Client: What is the target, and where is the site?

Consultant: It is an HPF/RaiA family ribosome-associated protein from Ottowia beijingensis, possibly just one domain. The site spans a face of its beta sheet, adjoining loops and part of a helix. Every structure and binding effect here is computed by a model, not measured.

Client: The target sequence is MQVFIQTDLHIALTEKQRERFEQDLAKAVGHFDARLTRIEAHLSDVNSARGGDNDKRCLLEARPSGRQPLAVDHQAPTLELAIAGASSKLVSAMESTFGRLASARGADGGLPPVD

The starting design, a two-helix minibinder of 68 residues, is SRRARLERENRRADAAYERARRIYKRYRRLVYASRPPSERLKRAFKRSFERFVEAVRRWRAVEEALQQ

The predicted pose of the binder on its target:
């Protein structure tokens, strides 16, 4: 599985930030690694007309083999929080999509369905 | 039927997502190829990403409705 991070014009990542975020993303979806070809993260700074806070946004795309892509987004005060929130949403979406298949295989000791 | 309608809506939402993604990626290439990009082009790029986010949110809503 490949991980890609893209930023908008207002966000600059250090090499250490990019590596950490890539590792965080890969770890967050590691349970589904065999079913994904790639993850793309799109980081942006959302204009705030009020509140004074800069909102960061992370849009995550996941490309499962042989299925429609999954995509989610999350806004938060920092890039770290936006990535963590989007990762949590993506995992939940993947669990909904793949959870029944994983349960059918008994991957974590759950009861397999009777055929 | 409700299911048939939601499945059609899901195909439309998937198509809208792919179209918005393609437009965003095109503007991204234009912005990063420009030296420098105009303010109008920068705004178009930002707007294309906002439309991409909206397509994602709409598609998530249809998928959640299909799971009920």
């Amino acid at each position: 599985m490949q991980v890609f991070i893209q930023t908008d014009l207002h966000i600059a990542l250090t090499e250490k930030q990019r590596e950490r975020f890539e590792q965080d993303l890969a770890k967050a979806v590691g349970h589904f690694d065999a079913r994904l070809t790639r993850i793309e993260a799109h980081l942006s700074d959302v204009n705030s007309a009020r509140g004074g806070d800069n909102d960061k946004r992370c849009l995550l795309e996941a490309r499962p083999s042989g299925r429609q892509p999954l995509a989610v987004d999350h806004q938060a005060p920092t890039l770290e929080l936006a990535i963590a929130g989007a990762s949590s949403k993506l995992v939940s979406a993947m669990e909904s999509t793949f959870g029944r298949l994983a349960s059918a295989r008994g991957a974590d000791g759950g009861l397999p369905p009777v055929d | 039927s409700r299911r048939a309608r939601l499945e059609r809506e899901n195909r439309r939402a998937d198509a809208a997502y792919e179209r918005a993604r393609r437009i965003y990626k095109r503007y991204r290439r234009l912005v990063y190829a420009s030296r420098p990009p105009s303010e109008r082009l920068k705004r178009a790029f930002k707007r294309s990403f906002e439309r991409f986010v909206e397509a994602v949110r709409r598609w998530r809503a249809v998928e959640e409705a299909l799971q009920q």

Each substitution is made in the incumbent, the best binder so far. What does Val31Ile do?

Consultant: Val31, on the first helix, rests against target Leu9. The predicted effect is negative. Isoleucine keeps that contact, but binder Tyr32 loses its hydrogen bond to the target Thr7 backbone, perhaps because the extra bulk shifts the local fit.

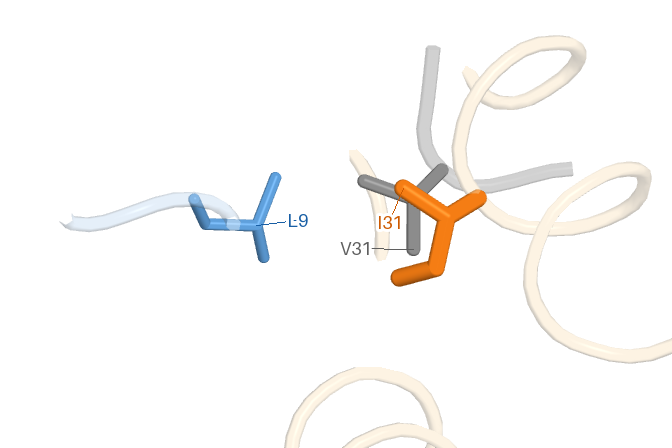
Val31Ile beside target Leu9, with the old side chain gray, the new one orange and target residues blue. Each close-up shows one of several predicted models, with close polar atoms joined by dashes; the description keeps to bonds found in a majority of the models.

Client: What about Tyr17Arg + Phe52Asn?

Consultant: Tyr17 hydrogen-bonds to target Glu61 and lies against Pro69 and Ala71; Phe52, on the second helix, covers target Leu59 and Glu61. This design is a far poorer predicted binder, with no reliable placement. Removing both rings probably leaves the sheet poorly covered.

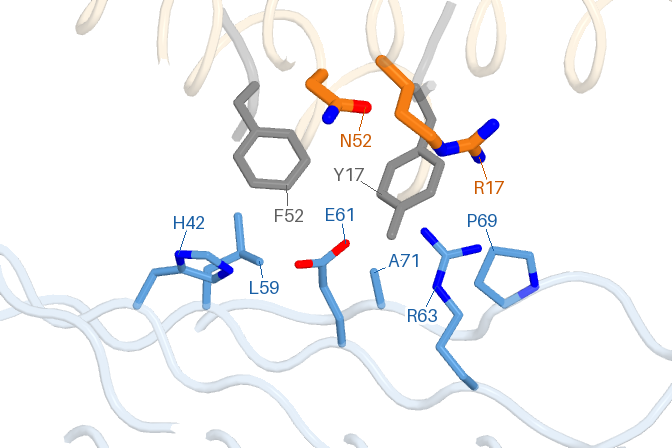
Tyr17Arg + Phe52Asn overlaid on the incumbent's pose, near target Leu59, Glu61, Pro69 and Ala71.

Client: And Tyr32Phe + Lys46Glu + Arg60Glu + Glu63Lys?

Consultant: Tyr32 meets target Thr7 and Leu9, Lys46 grazes target Asn47, Arg60 leans on target Val72, and Glu63 has no lasting partner. The design comes out far behind in the prediction. Phe32 and Lys63 hold no stable contact, while Glu46 hydrogen-bonds to target His10. Glu60 still touches target Val72 but sits near Asp73, so charge repulsion may contribute.

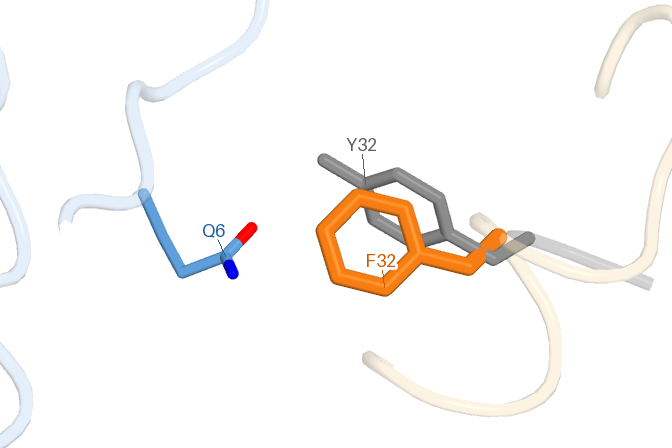
Tyr32Phe near target Gln6, with the old binder overlaid on the new pose.

Client: How does Tyr17Val + Lys25Arg + Phe52Asp + Gln67Met fare?

Consultant: Besides the two rings over the sheet, this replaces Lys25, salt-bridged to target Glu40, and Gln67, which brushes target Ser96. It is predicted to be severely damaging, and no dependable complex emerges. Losing both rings is again a plausible cause, and Asp52 would bring negative charge toward target Glu61.

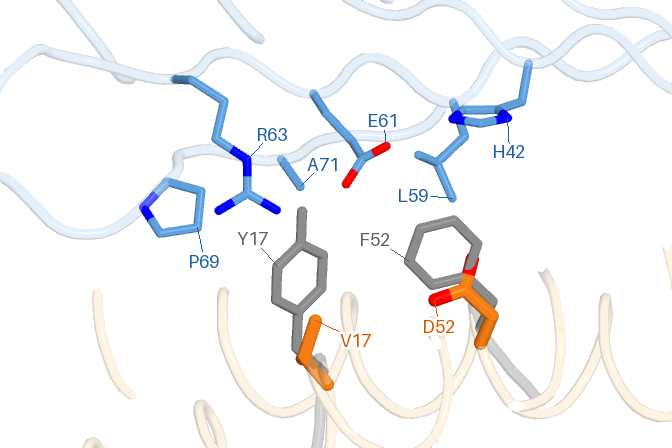
Tyr17Val + Phe52Asp overlaid on the incumbent's pose, near target Leu59, Glu61, Pro69 and Ala71.

Client: What happens with Asp14Glu?

Consultant: Asp14, on the first helix, hydrogen-bonds to target Gln68. The design is superior by the score and becomes the incumbent. Glu14 lies against that glutamine, and binder Arg60 gains contact with target Ala71. One more methylene may reach the loop more comfortably, and glutamate generally suits helices better.

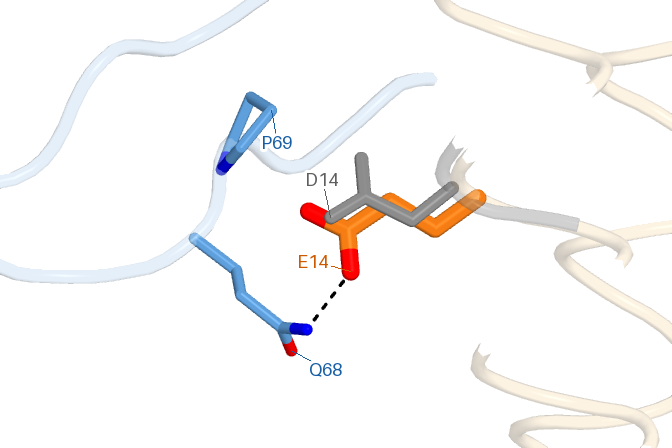
Asp14Glu beside target Gln68 and Pro69.

Client: What of Glu18Trp + Gln67Asn?

Consultant: Glu18 forms a salt bridge with target Arg63, and Gln67 only skims target Ser96 and Arg100. The pair is predicted to be advantageous and is carried forward. Trp18 settles on target Pro69, while Asn67 contacts target Ser96 and hydrogen-bonds to Arg100. Binder Tyr17 loses target Ala71, and binder Phe52 loses target Glu61. Ring packing on proline and a better-placed amide could each outweigh those losses.

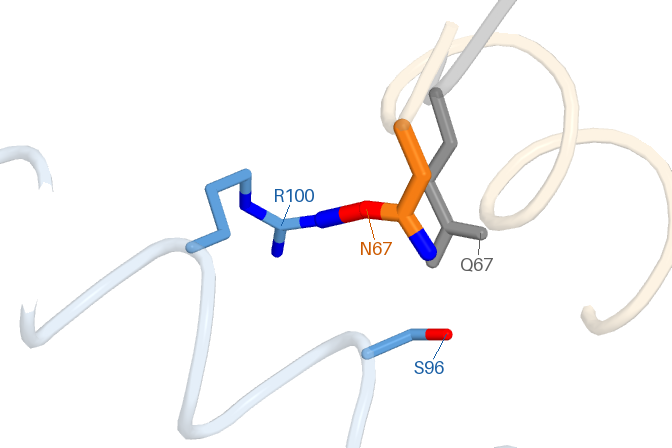
Gln67Asn beside target Ser96 and Arg100.

Client: And Phe49Gly + Arg57Met?

Consultant: Phe49 covers target His42, Ser44 and Leu59. Binder Arg57 pairs with target Asp73 and hydrogen-bonds to Gln75, though it lies near the target's own Arg57. The predicted effect is strongly negative, leaving the placement uncertain. Glycine removes a broad packing surface and can weaken the helix, while methionine cannot form the salt bridge; either may matter.

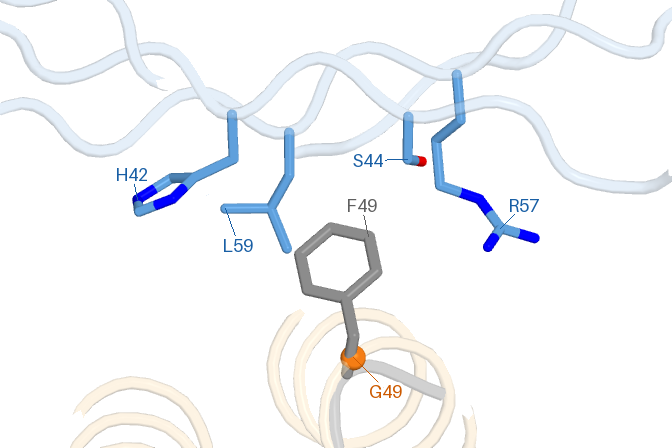
Phe49Gly overlaid on the incumbent's pose, near target His42, Ser44, Arg57 and Leu59.

Client: What does Glu14Tyr + Arg28Gln do?

Consultant: Glu14 touches target Gln68; Arg28 lies along target Gln6 and bonds to the Thr7 backbone. The pair is predicted to be tolerated, scoring about level, so the incumbent stays. Tyr14 spans target Gln68 and Pro69, and Gln28 hydrogen-bonds to target Gln6. Binder Val53 gains target Leu59 while binder Trp59 loses target Gln68, so gains and losses may cancel.

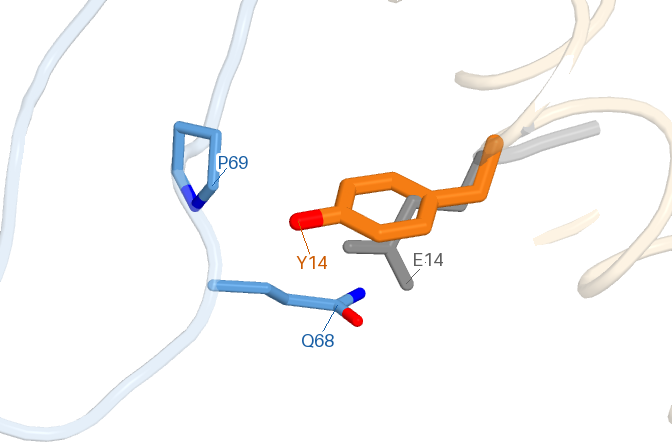
Glu14Tyr beside target Gln68 and Pro69.

Client: How about Glu14Asp + Arg21Gln + Lys42Tyr + Arg60Leu?

Consultant: Glu14 meets target Gln68, Arg21 bridges target Glu40 and Glu61, Lys42 touches target Leu9, and Arg60 contacts target Ala71, Val72 and Ala93. The design is greatly inferior by the score and lacks a trustworthy pose. Asp14 was present at the start, so the other three are likelier causes, particularly Gln21, which gives up two salt bridges.

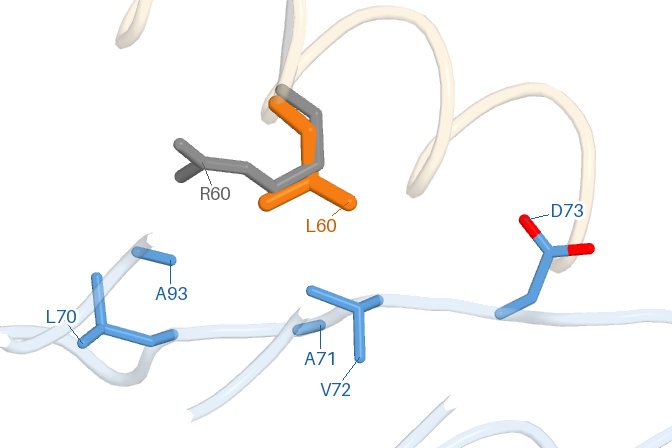
Arg60Leu overlaid on the incumbent's pose, near target Ala71, Val72, Asp73 and Ala93.

Client: What about Glu63Gln?

Consultant: Glu63, late in the second helix, only grazes target Gln68 and Leu70. The predicted effect is neutral, and the incumbent is unchanged. The amide hydrogen-bonds to the target Pro69 backbone, and binder Phe52 regains target Glu61. These contacts do not explain the flat result.

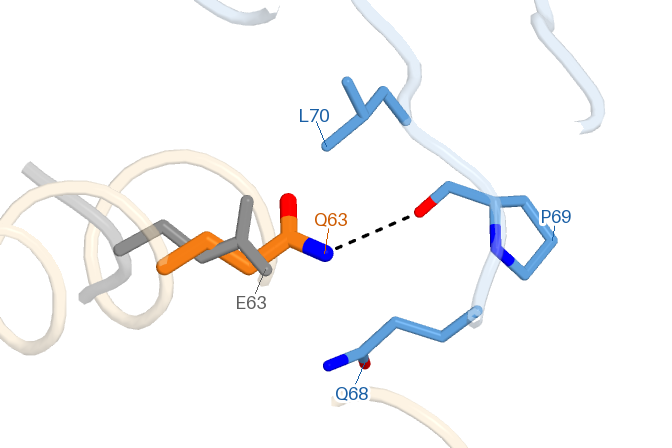
Glu63Gln beside target Gln68, Pro69 and Leu70.

Client: And Phe49His + Val56Gln?

Consultant: Phe49 lies over target His42, Ser44 and Leu59, and Val56 nestles among target Leu59, Ala71 and Val72. This is a much poorer predicted binder, with no convincing docked arrangement. Both replacements are more polar, probably a poor match for this largely nonpolar patch.

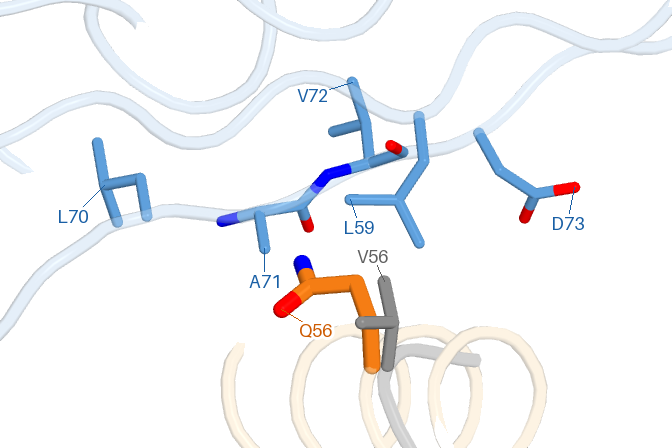
Val56Gln overlaid on the incumbent's pose, near target Leu59, Ala71 and Val72.

Client: What happens with Tyr24Asn + Tyr32Glu + Val56Arg + Glu63Gly?

Consultant: Tyr24 contacts and hydrogen-bonds to target His42, and Tyr32 holds target Thr7, Asp8 and Leu9. Val56 fills the nonpolar patch, while Glu63 makes little contact. The combination is predicted to be very damaging, and its position cannot be trusted. Burying a long, charged arginine is one likely problem, alongside two lost rings.

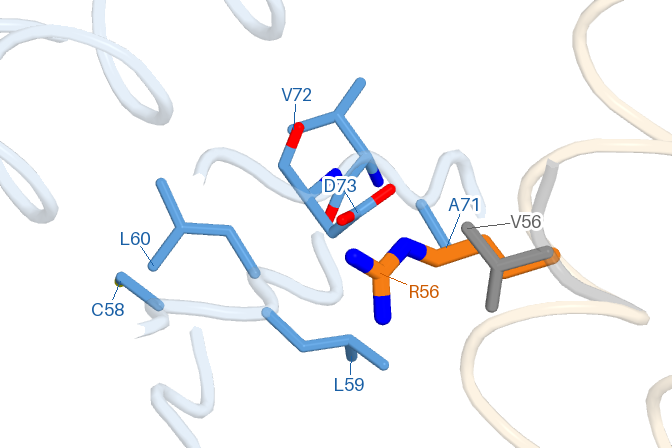
Val56Arg overlaid on the incumbent's pose, near target Leu59, Ala71, Val72 and Asp73.

Client: How does Phe45Ala + Phe52Gly + Glu63Asn + Asn67Lys fare?

Consultant: Phe45 rests on target Leu9 and Phe52 on target Leu59. Glu63 skims the target's Gln68 loop, and Asn67 engages target Ser96 and Arg100. The prediction puts this far behind, without a settled pose. Stripping two rings probably leaves gaps, and Lys67 would put positive charge near target Arg100.

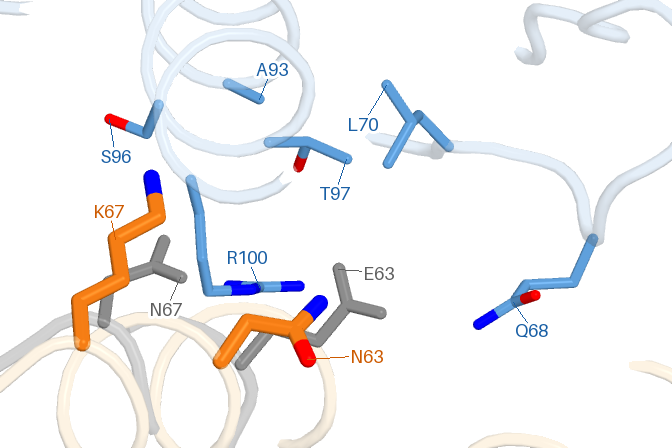
Asn67Lys + Glu63Asn overlaid on the incumbent's pose, near target Gln68, Leu70, Ser96 and Arg100.

Client: What of Lys46Leu + Arg60Asn?

Consultant: Lys46 hydrogen-bonds to the target Val46 backbone, and Arg60 stretches across target Ala71, Val72 and Ala93. By the score, the design is far inferior. Leu46 merely brushes target His10, and Asn60 trades the packing for a hydrogen bond to the target Ala71 backbone. Binder Phe52 regains target Glu61. Long, basic side chains may suit these positions, though their contributions cannot be separated.

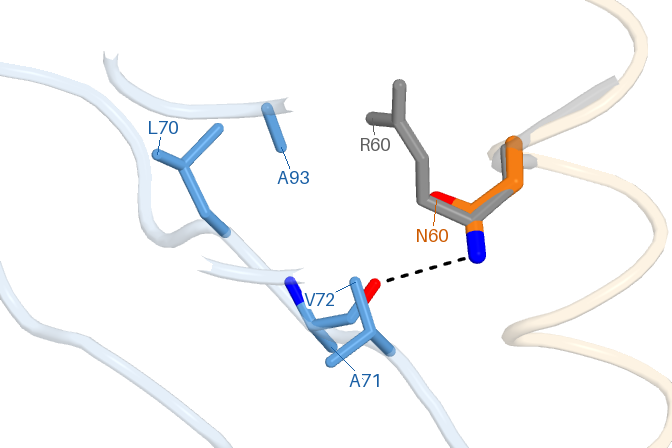
Arg60Asn beside target Leu70, Ala71, Val72 and Ala93.

Client: And Lys25Leu + Tyr32Phe + Trp59Phe + Glu63Gln?

Consultant: Lys25 pairs with target Glu40, and Tyr32 bonds to the target Thr7 and Asp8 backbone while touching Leu9. Trp59 covers target Gln68 and Pro69, and Glu63 hardly engages. This is a better predicted binder and becomes the incumbent.

Leu25 just grazes target His42, Phe32 rests on target Asp8 and Leu9, and Phe59 keeps the tryptophan's partners. Gln63 hydrogen-bonds to target Gln68 and the Pro69 backbone. Binder Asn10 also bonds to target Gln68 and binder Trp18 reaches target Arg63, although binder Tyr24 loses its bond to target His42. The smaller ring at 59 may let Gln63 fit the loop more closely. Still, Glu63Gln alone is neutral and Tyr32Phe also appears in a much poorer predicted binder, so the credit belongs to the combination.

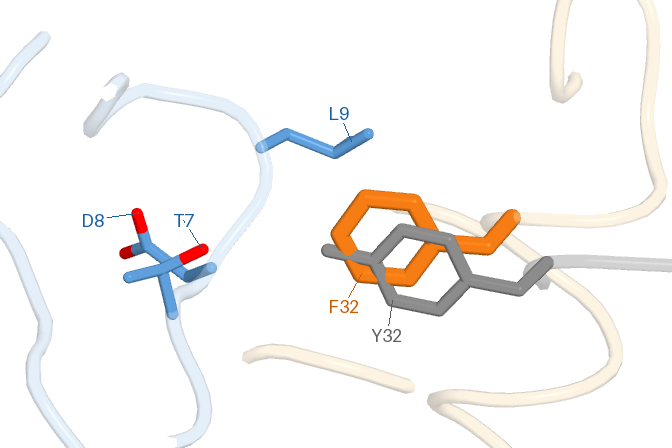
Tyr32Phe beside target Thr7, Asp8 and Leu9.

Client: What does Arg28Thr + Phe52Trp + Val53Gln + Val56Met do?

Consultant: Arg28 bonds to target Gln6 and Thr7, Phe52 touches target Leu59, Val53 touches target Arg57, and Val56 sits in the nonpolar patch. The predicted effect is heavily negative, with no credible pose. Three larger side chains may crowd the sheet, and threonine may be too short to reach target Gln6.

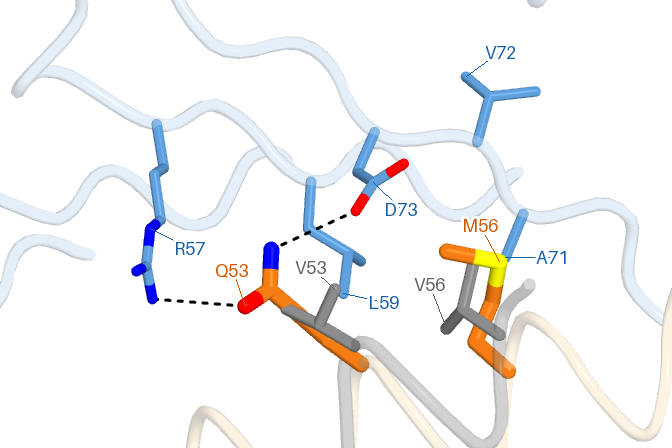
Val56Met + Val53Gln near target Arg57, Leu59, Ala71, Val72 and Asp73.

Client: Which design is best overall?

Consultant: The one carrying Asp14Glu + Glu18Trp + Lys25Leu + Tyr32Phe + Trp59Phe + Glu63Gln + Gln67Asn. It is a far better predicted binder than the start, with a confidently modelled interface.

Its sequence is SRRARLERENRRAEAAYWRARRIYLRYRRLVFASRPPSERLKRAFKRSFERFVEAVRRFRAVQEALNQ

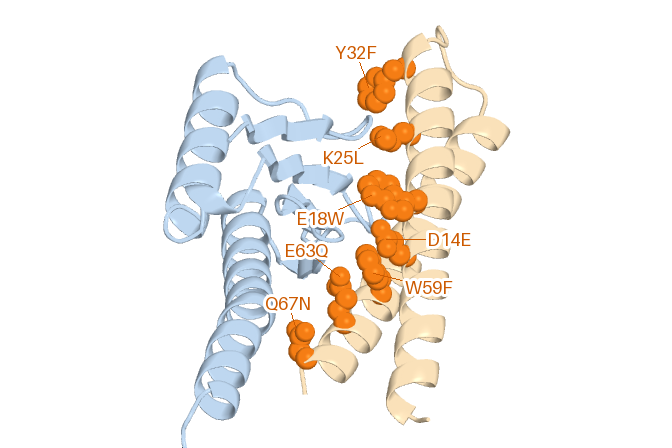
The whole final complex, with the target pale blue, the binder pale orange and side chains that differ from the start as orange spheres.

Client: So what does this target want from a binder?

Consultant: The predictions favor binder Tyr17, Phe49 and Phe52 as rings over the sheet, with compact Val56 against target Leu59, Ala71 and Val72. They favor keeping binder Arg21 by target Glu40 and Glu61, binder Arg57 by target Asp73, and the long Arg60 reaching target Ala93. Most of this evidence comes from grouped substitutions, so individual roles remain inferred.

The edges seem to offer more room for gains. Binder Glu14, Trp18, Phe59 and Gln63 surround target Gln68 and Pro69 with rings and hydrogen bonds, and binder Asn67 meets the target helix. Beside target Leu9, valine is preferred to isoleucine at binder position 31. The predictions argue against stripping the central rings, putting polar or bulky groups at binder position 56, or placing an acid near target Asp73.